A helical minibinder against a bacterial lipocalin

A surface built from β-strands and loops poses an awkward problem for a helical partner, which must fit two kinds of terrain while paying for every polar group it strips of water. The surface in this case belonged to a lipocalin family protein from Yeosuana sp. MJ-SS3, and the partner was a 64-residue minibinder. All structures and changes in binding described here came from computation, not measurement.

Target sequence: MITKALNLKPKRVILLATLFMLVINCSKDDSLNNGKDDLSVQNLEKILGIWTFKASTTNGVADVILDPCRLLFNINFESTYASIQEYSGDNCSTIQSTSEDYSINRNTLKVGDFTAEIITLNTSTLIIKYNEGSDAKTELYLK

Starting binder sequence: EEFLARYYSPETLDALIEMIEASGNYSDDDLAENLARMLGFREDDGDPDDFYEYLREYRRRRRR

Folding the sequences together gives this model.
Amino acid sequence: MITKALNLKPKRVILLATLFMLVINCSKDDSLNNGKDDLSVQNLEKILGIWTFKASTTNGVADVILDPCRLLFNINFESTYASIQEYSGDNCSTIQSTSEDYSINRNTLKVGDFTAEIITLNTSTLIIKYNEGSDAKTELYLK
Amino acid sequence: EEFLARYYSPETLDALIEMIEASGNYSDDDLAENLARMLGFREDDGDPDDFYEYLREYRRRRRR
Repeated sequence: MITKALNLKPKRVILLATLFMLVINCSKDDSLNNGKDDLSVQNLEKILGIWTFKASTTNGVADVILDPCRLLFNINFESTYASIQEYSGDNCSTIQSTSEDYSINRNTLKVGDFTAEIITLNTSTLIIKYNEGSDAKTELYLK
Repeated sequence: EEFLARYYSPETLDALIEMIEASGNYSDDDLAENLARMLGFREDDGDPDDFYEYLREYRRRRRR
């Protein structure tokens, strides 16, 4: 169920040169300032640990949490990968864990194929923003 | 006011408010409605209008 929402299945079979158009992204070559790199390093340090979903909005409206197991959803950012725990079933006893590579470039967070903007990241609070189709999504995670 | 203290610290409440504002929702009434949804408004918390008014006053004092 949630796999379609997160779109965690990679499609690496079709890795033609078209996917490498991002390799020729020249817009980075003039922005190699240490300040920007420092922000990426700071965010990578701050994001380490277990972040638990608390709330979200869609287009400015609080999402109704129909499945209370969603409040157990967490992402554990380790040094080289992120592990994602999804809970479901009676008493939230079914646990699915997946691992994804992640990266942070300034305020852009990528976890597998998922991309979001970091709005707030400190020792206790992670707020991200992303688009899902035509919907603007904002999510709050707490440590 | 007491269910806010029962559920979240001031830092957590501020984080929820920040998330709602980041989503583009700036109306005080919409903010209070969104917070009530997120905090799990309960029937024993009384009239929701009292909750909304409390949140508006809390936010005003916090903004300075």

The starting binder, which had no reliable docking geometry, was the first working design. Each mutant was made from the working design of the moment and compared with it. All substitutions were in the binder.

When introduced into this binder, A15I in helix 2 and N34F in helix 3 were predicted to impair binding. Both added hydrophobic bulk, but neither parent nor mutant docked convincingly, so no contact could explain the loss. The pair was dropped.

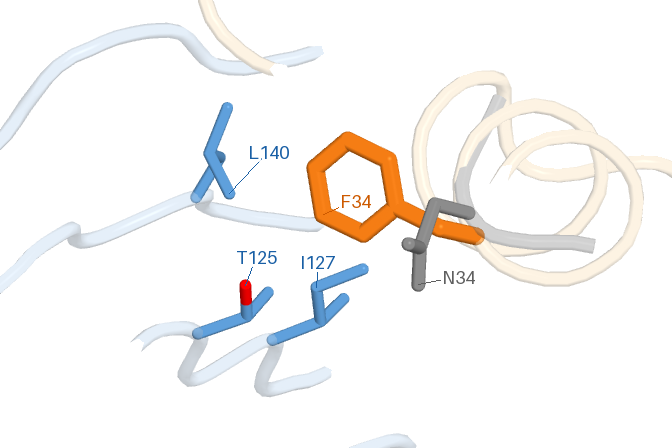
N34F, with the old binder laid onto the new pose near target Thr125, Ile127 and Leu140; old side chains are gray, new ones orange and target residues blue. Here and below, any dashes link polar atoms that lie close in one sampled model; the discussion ignores those that don't recur across predictions.

The computed verdict on S23T in helix 2 and M38Q in helix 3 was reduced binding. The first added a β-branch and the second exchanged a thioether for a polar amide. The placement remained too uncertain to interpret, and neither was kept.

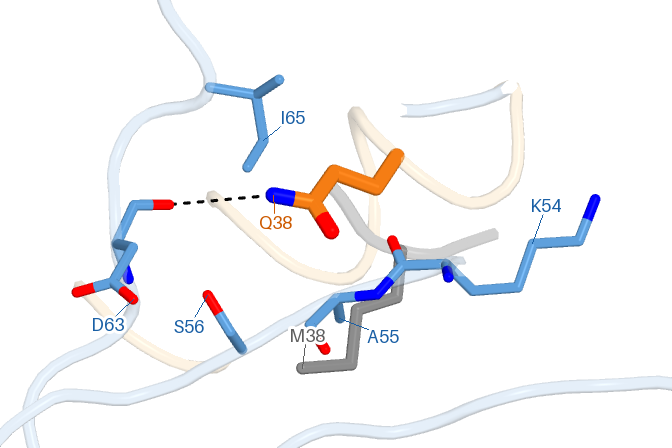
M38Q, with the old binder laid onto the new pose near target Lys54, Ala55, Ser56, Asp63 and Ile65.

Taken as a whole, the I17A, M19F and S23A mutant was expected to bind less tightly than the working design. It shrank two side chains of helix 2 and enlarged a third, again without yielding a trustworthy complex. The starting sequence stayed in place.

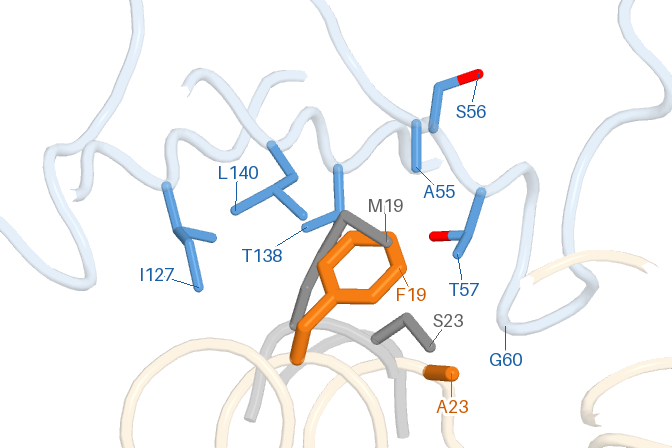
M19F and S23A among target Ala55, Ser56, Thr57, Gly60, Ile127, Thr138 and Leu140.

Introducing T12E and S23A into helix 2 improved predicted binding. A defined complex emerged, with binder Ala23 resting against target Thr57 and binder Glu12 making no lasting contact. Alanine favors a helix and has no hydroxyl to desolvate, which may have helped, although the two substitutions could not be separated. This became the working design.

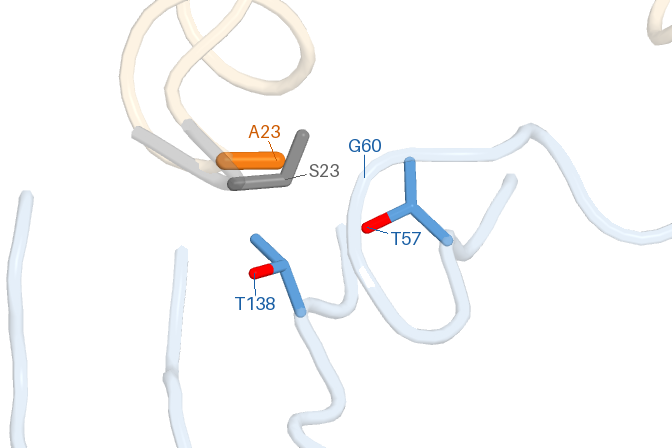
S23A beside target Thr57, Gly60 and Thr138.

For E18L, N34Q and L55V, the modelled verdict was improved binding. In helix 2, Glu18 had hydrogen-bonded to target Thr120 and packed against it and Ile127, whereas leucine only grazed Ile127. In helix 3, Asn34 had bonded to the backbone of target Gly60 and Ala62, and glutamine kept just the Ala62 bond. Binder Tyr26 took over from binder Asn25 in bonding to the Gly60 backbone, while position 55, in helix 4, stayed clear of the target. These contacts did not readily explain the gain, but all three substitutions were retained.

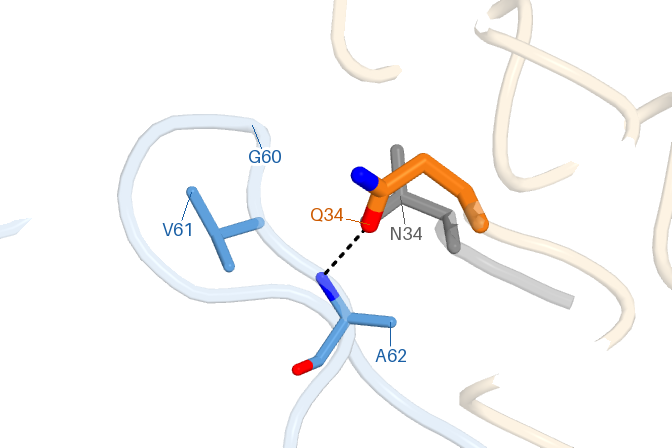
N34Q beside target Gly60, Val61 and Ala62.

The L16W and A22V mutant was expected to bind far less tightly than the working design. In helix 2, Leu16 had packed against target Leu140, and the backbone of Ala22 had hydrogen-bonded to target Lys129. With both side chains enlarged, the binder no longer docked reliably. Either could have crowded the helix off the strands, and both were discarded.

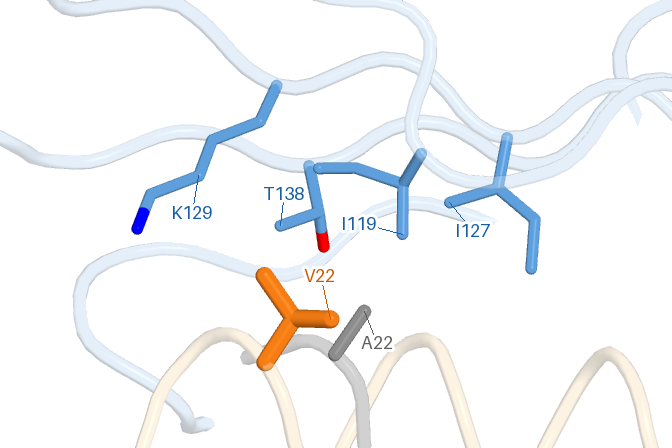
A22V near target Ile119, Ile127, Lys129 and Thr138.

When introduced into a binder loop, D47N had essentially no effect on predicted binding. Neither the acid nor the amide engaged the target, which presumably left the charge there of little consequence. Asp47 was kept.

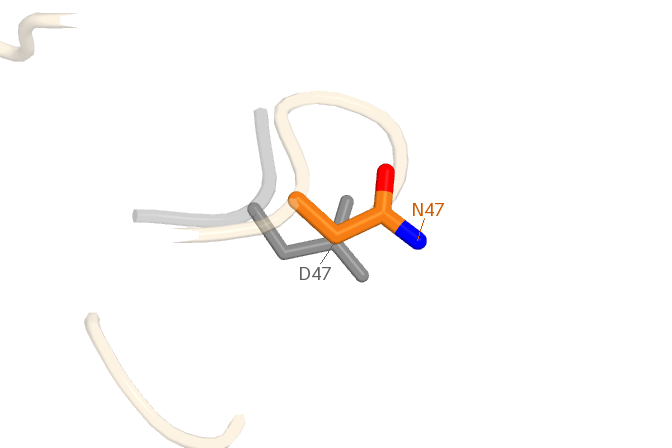
D47N, with no target residue close enough to be drawn.

The computed verdict on L16Y was improved binding. Leucine had touched only target Leu140, while tyrosine reached both Leu140 and Ala55, and binder Met19 gained a contact with target Thr57. A flat ring of this size apparently covered more of the strand surface. The earlier loss with the larger tryptophan could have reflected its bulk or the accompanying A22V. Tyr16 joined the working design.

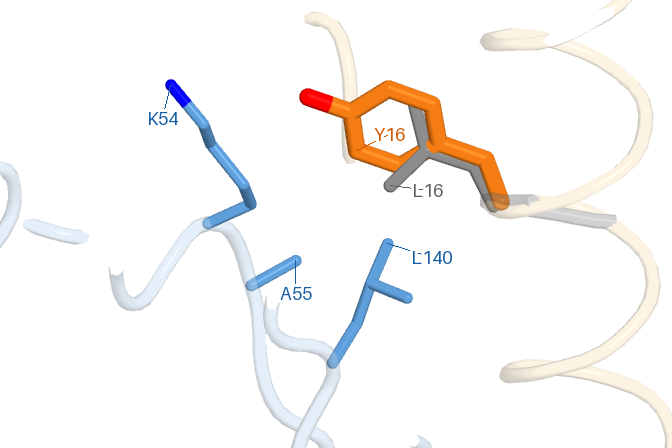
L16Y beside target Lys54, Ala55 and Leu140.

Taken together, M19F and R37K were predicted to weaken binding greatly. Met19 had nestled among target Ala55, Ser56, Thr57, Ile127, Thr138 and Leu140, and phenylalanine kept these neighbors and added Glu139. Arg37, in helix 3, had lain against target Val61 and Ala62 and bonded to the Ala62 backbone, but lysine held none of this. Binder Gln34 also lost its bond to Ala62, Tyr16 left Ala55, and Ala15 shifted from target Leu140 to Thr125. The rigid ring may have displaced helix 2, or the loss of the guanidinium may have released the target loop. The pair was rejected.

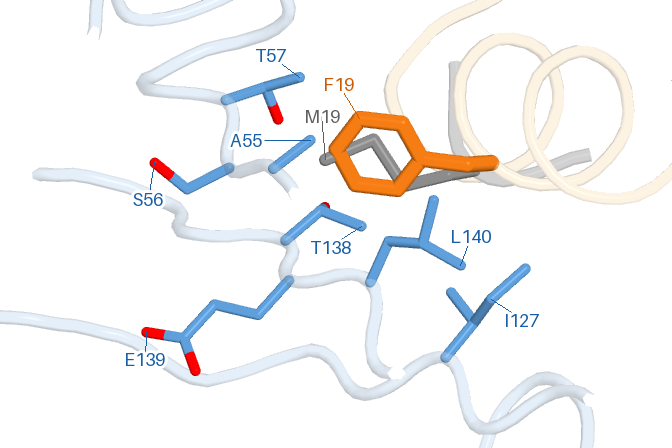
M19F among target Ala55, Ser56, Thr57, Ile127, Thr138, Glu139 and Leu140.

Introducing A15G, L18F and A23Y into helix 2 severely impaired predicted binding. Ala15, Leu18 and Ala23 had met target Leu140, Ile127 and Thr57, respectively, the leucine only lightly. The mutant had no dependable docking geometry. Glycine could have loosened the helix, and either ring could have been too large for its place. None was carried forward.

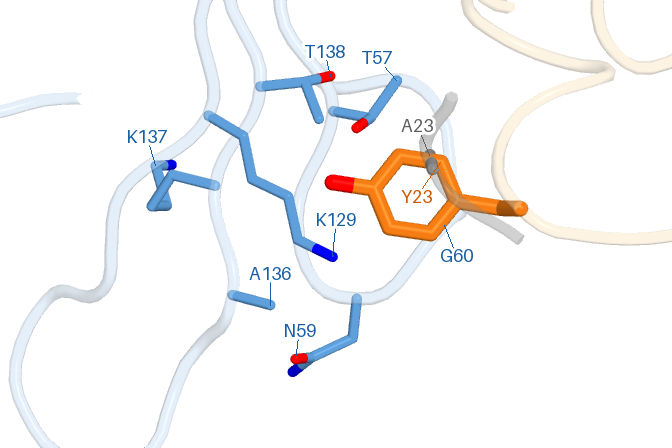
A23Y near target Thr57, Asn59, Gly60, Lys129, Ala136, Lys137 and Thr138.

For I17V in helix 2 and D29E in helix 3, the modelled verdict was improved binding. Neither position made a steady contact before or after, although binder Leu18 now packed properly against target Ile127. Any benefit was probably indirect, perhaps through the seating of the helices. Both entered the working design.

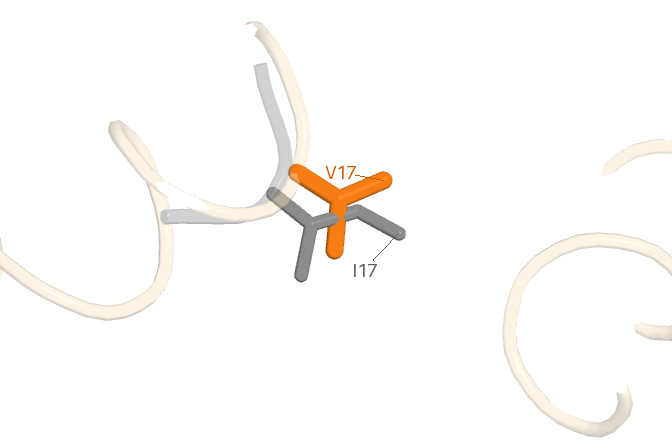
I17V, with no target residue close enough to be drawn.

The Q34T and R37F mutant was expected to bind less tightly than the working design. Gln34 and Arg37 had both hydrogen-bonded to the backbone of target Ala62. Threonine merely brushed that residue, and phenylalanine packed against Ala62 and Val64 but could not bond to the backbone. Binder Tyr16 and Leu18 lost contact with target Lys54 and Ile127, respectively, while Ala15 picked up target Thr125. Nonpolar packing seemed a poor substitute for the hydrogen bonds, and the mutant was set aside.

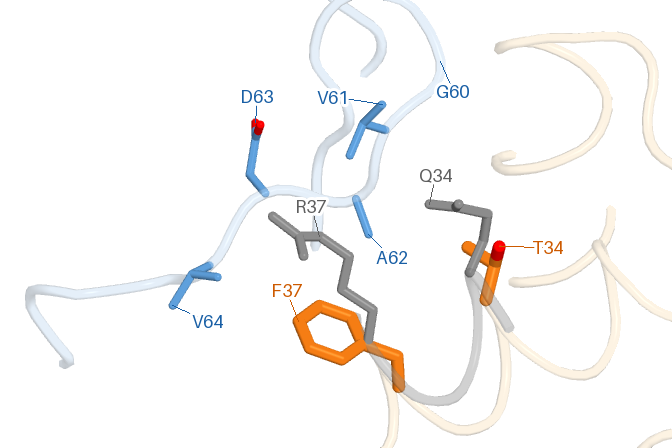
R37F and Q34T along target Gly60, Val61, Ala62, Asp63 and Val64.

When introduced into this binder, L18F and M38I caused a large fall in predicted binding. Leu18 had packed against target Thr120 and Ile127, and phenylalanine retained only Ile127. Isoleucine, like Met38, touched target Ala55 and Ala62, and binder Met19 added target Glu139. Such modest shifts hardly explained the loss, though a stiff ring or a β-branch may have fitted badly. Neither was adopted.

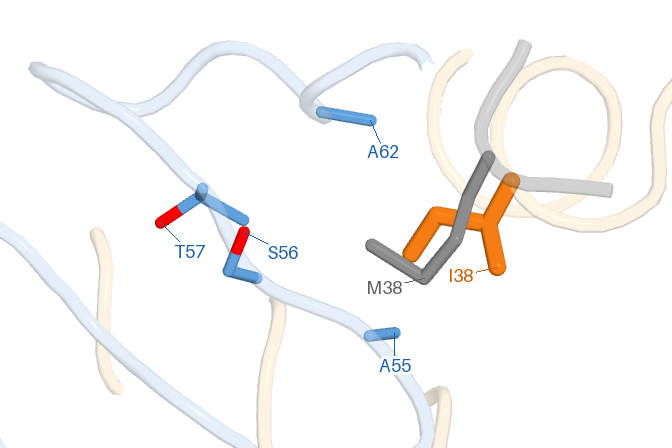
M38I near target Ala55, Ser56, Thr57 and Ala62.

The computed verdict on Y8F and M38A was improved binding. Position 8, in a binder loop, had no steady contact with or without its hydroxyl. Alanine at 38 gave up the methionine's packing on target Ala55 and scarcely reached Ala62. Binder Met19 exchanged target Thr57 for Glu139, Tyr16 left target Lys54, and Leu18 left Ile127. Contacts alone did not account for the gain, but relief of crowding would fit the losses seen in the mutants with glutamine or isoleucine at 38. Both substitutions were kept.

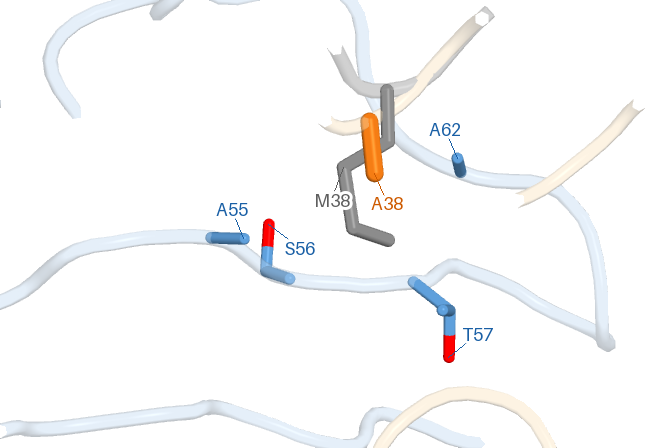
M38A near target Ala55, Ser56, Thr57 and Ala62.

Taken together, Y16L and L39K were expected to make binding far weaker. Tyr16 had spanned target Ala55 and Leu140, whereas Leu39, in helix 3, had made no lasting contact with the target. The mutant could not be placed with confidence. Leucine at 16 had supported a defined complex earlier, so the new charge at 39 may have contributed by disturbing the binder's own packing. The working design was unchanged.

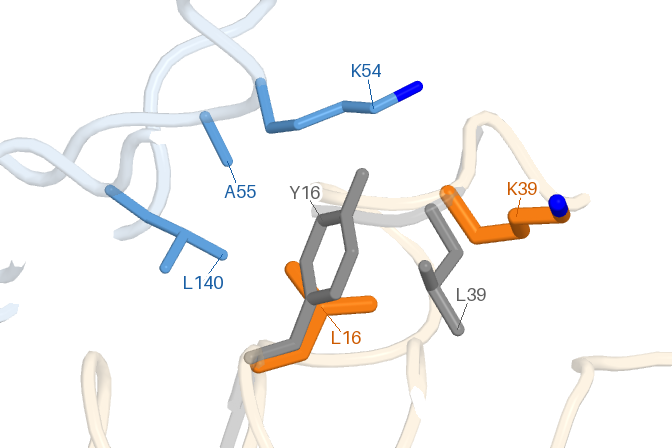
The Y16L and L39K mutant, with target Lys54, Ala55 and Leu140.

Introducing D45P and R64Q in loop regions, with F51A in helix 4, impaired predicted binding. None of these positions engaged the target before or after, and binder Met19 even regained target Thr57. The cause may have lain in the fold, since proline restricts the backbone and alanine removes a large hydrophobic group. All three were dropped.

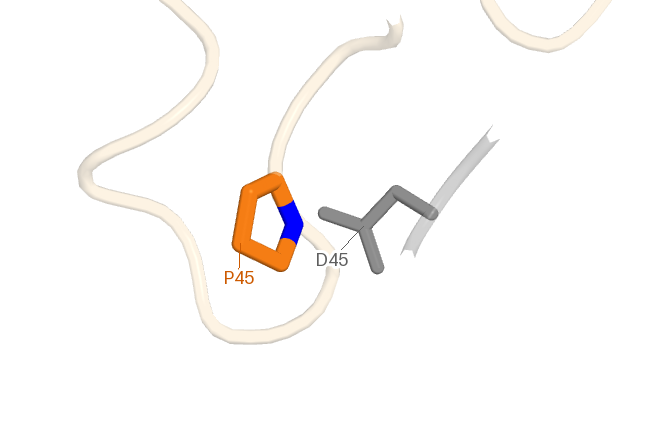
D45P, with the old binder laid onto the new pose and no target residue close enough to be drawn.

The best design overall was the Y8F and M38A mutant, which also carried T12E, L16Y, I17V, E18L, S23A, D29E, N34Q and L55V. It was predicted to bind far better than the starting binder, through a confidently modelled interface.

Final binder sequence: EEFLARYFSPEELDAYVLMIEAAGNYSDEDLAEQLARALGFREDDGDPDDFYEYVREYRRRRRR

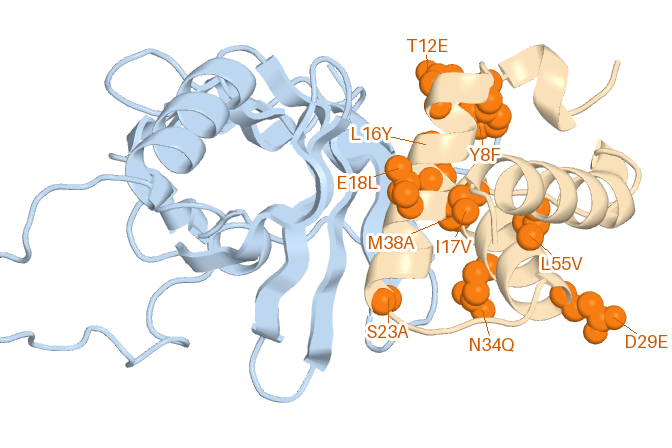
The whole final complex, with the target pale blue, the binder pale orange and the side chains that differ from the start as orange spheres.

On the target's strands, the predictions favored a close, largely nonpolar fit from binder helix 2. Flexible Met19 lay at its center, against target Ala55, Ser56, Ile127, Glu139 and Leu140. The ring of Tyr16, the only gain traced to a single substitution, covered target Ala55 and Leu140. Small Ala15 met target Leu140, Glu12 packed against target Leu142, and small Ala22 touched target Ile119 while its backbone bonded to Lys129.

At the target's loop, the predictions favored long side chains able to hydrogen-bond to the backbone: binder Tyr26 to Gly60, and binder Gln34 and Arg37 to Ala62, with the arginine also lying against Val61. They leaned toward alanine at binder positions 23 and 38. They disfavored mutants with phenylalanine at 18 or 19, added bulk at 15 or 22, or any tested replacement for Arg37, although each of those changes came with others and was never judged alone.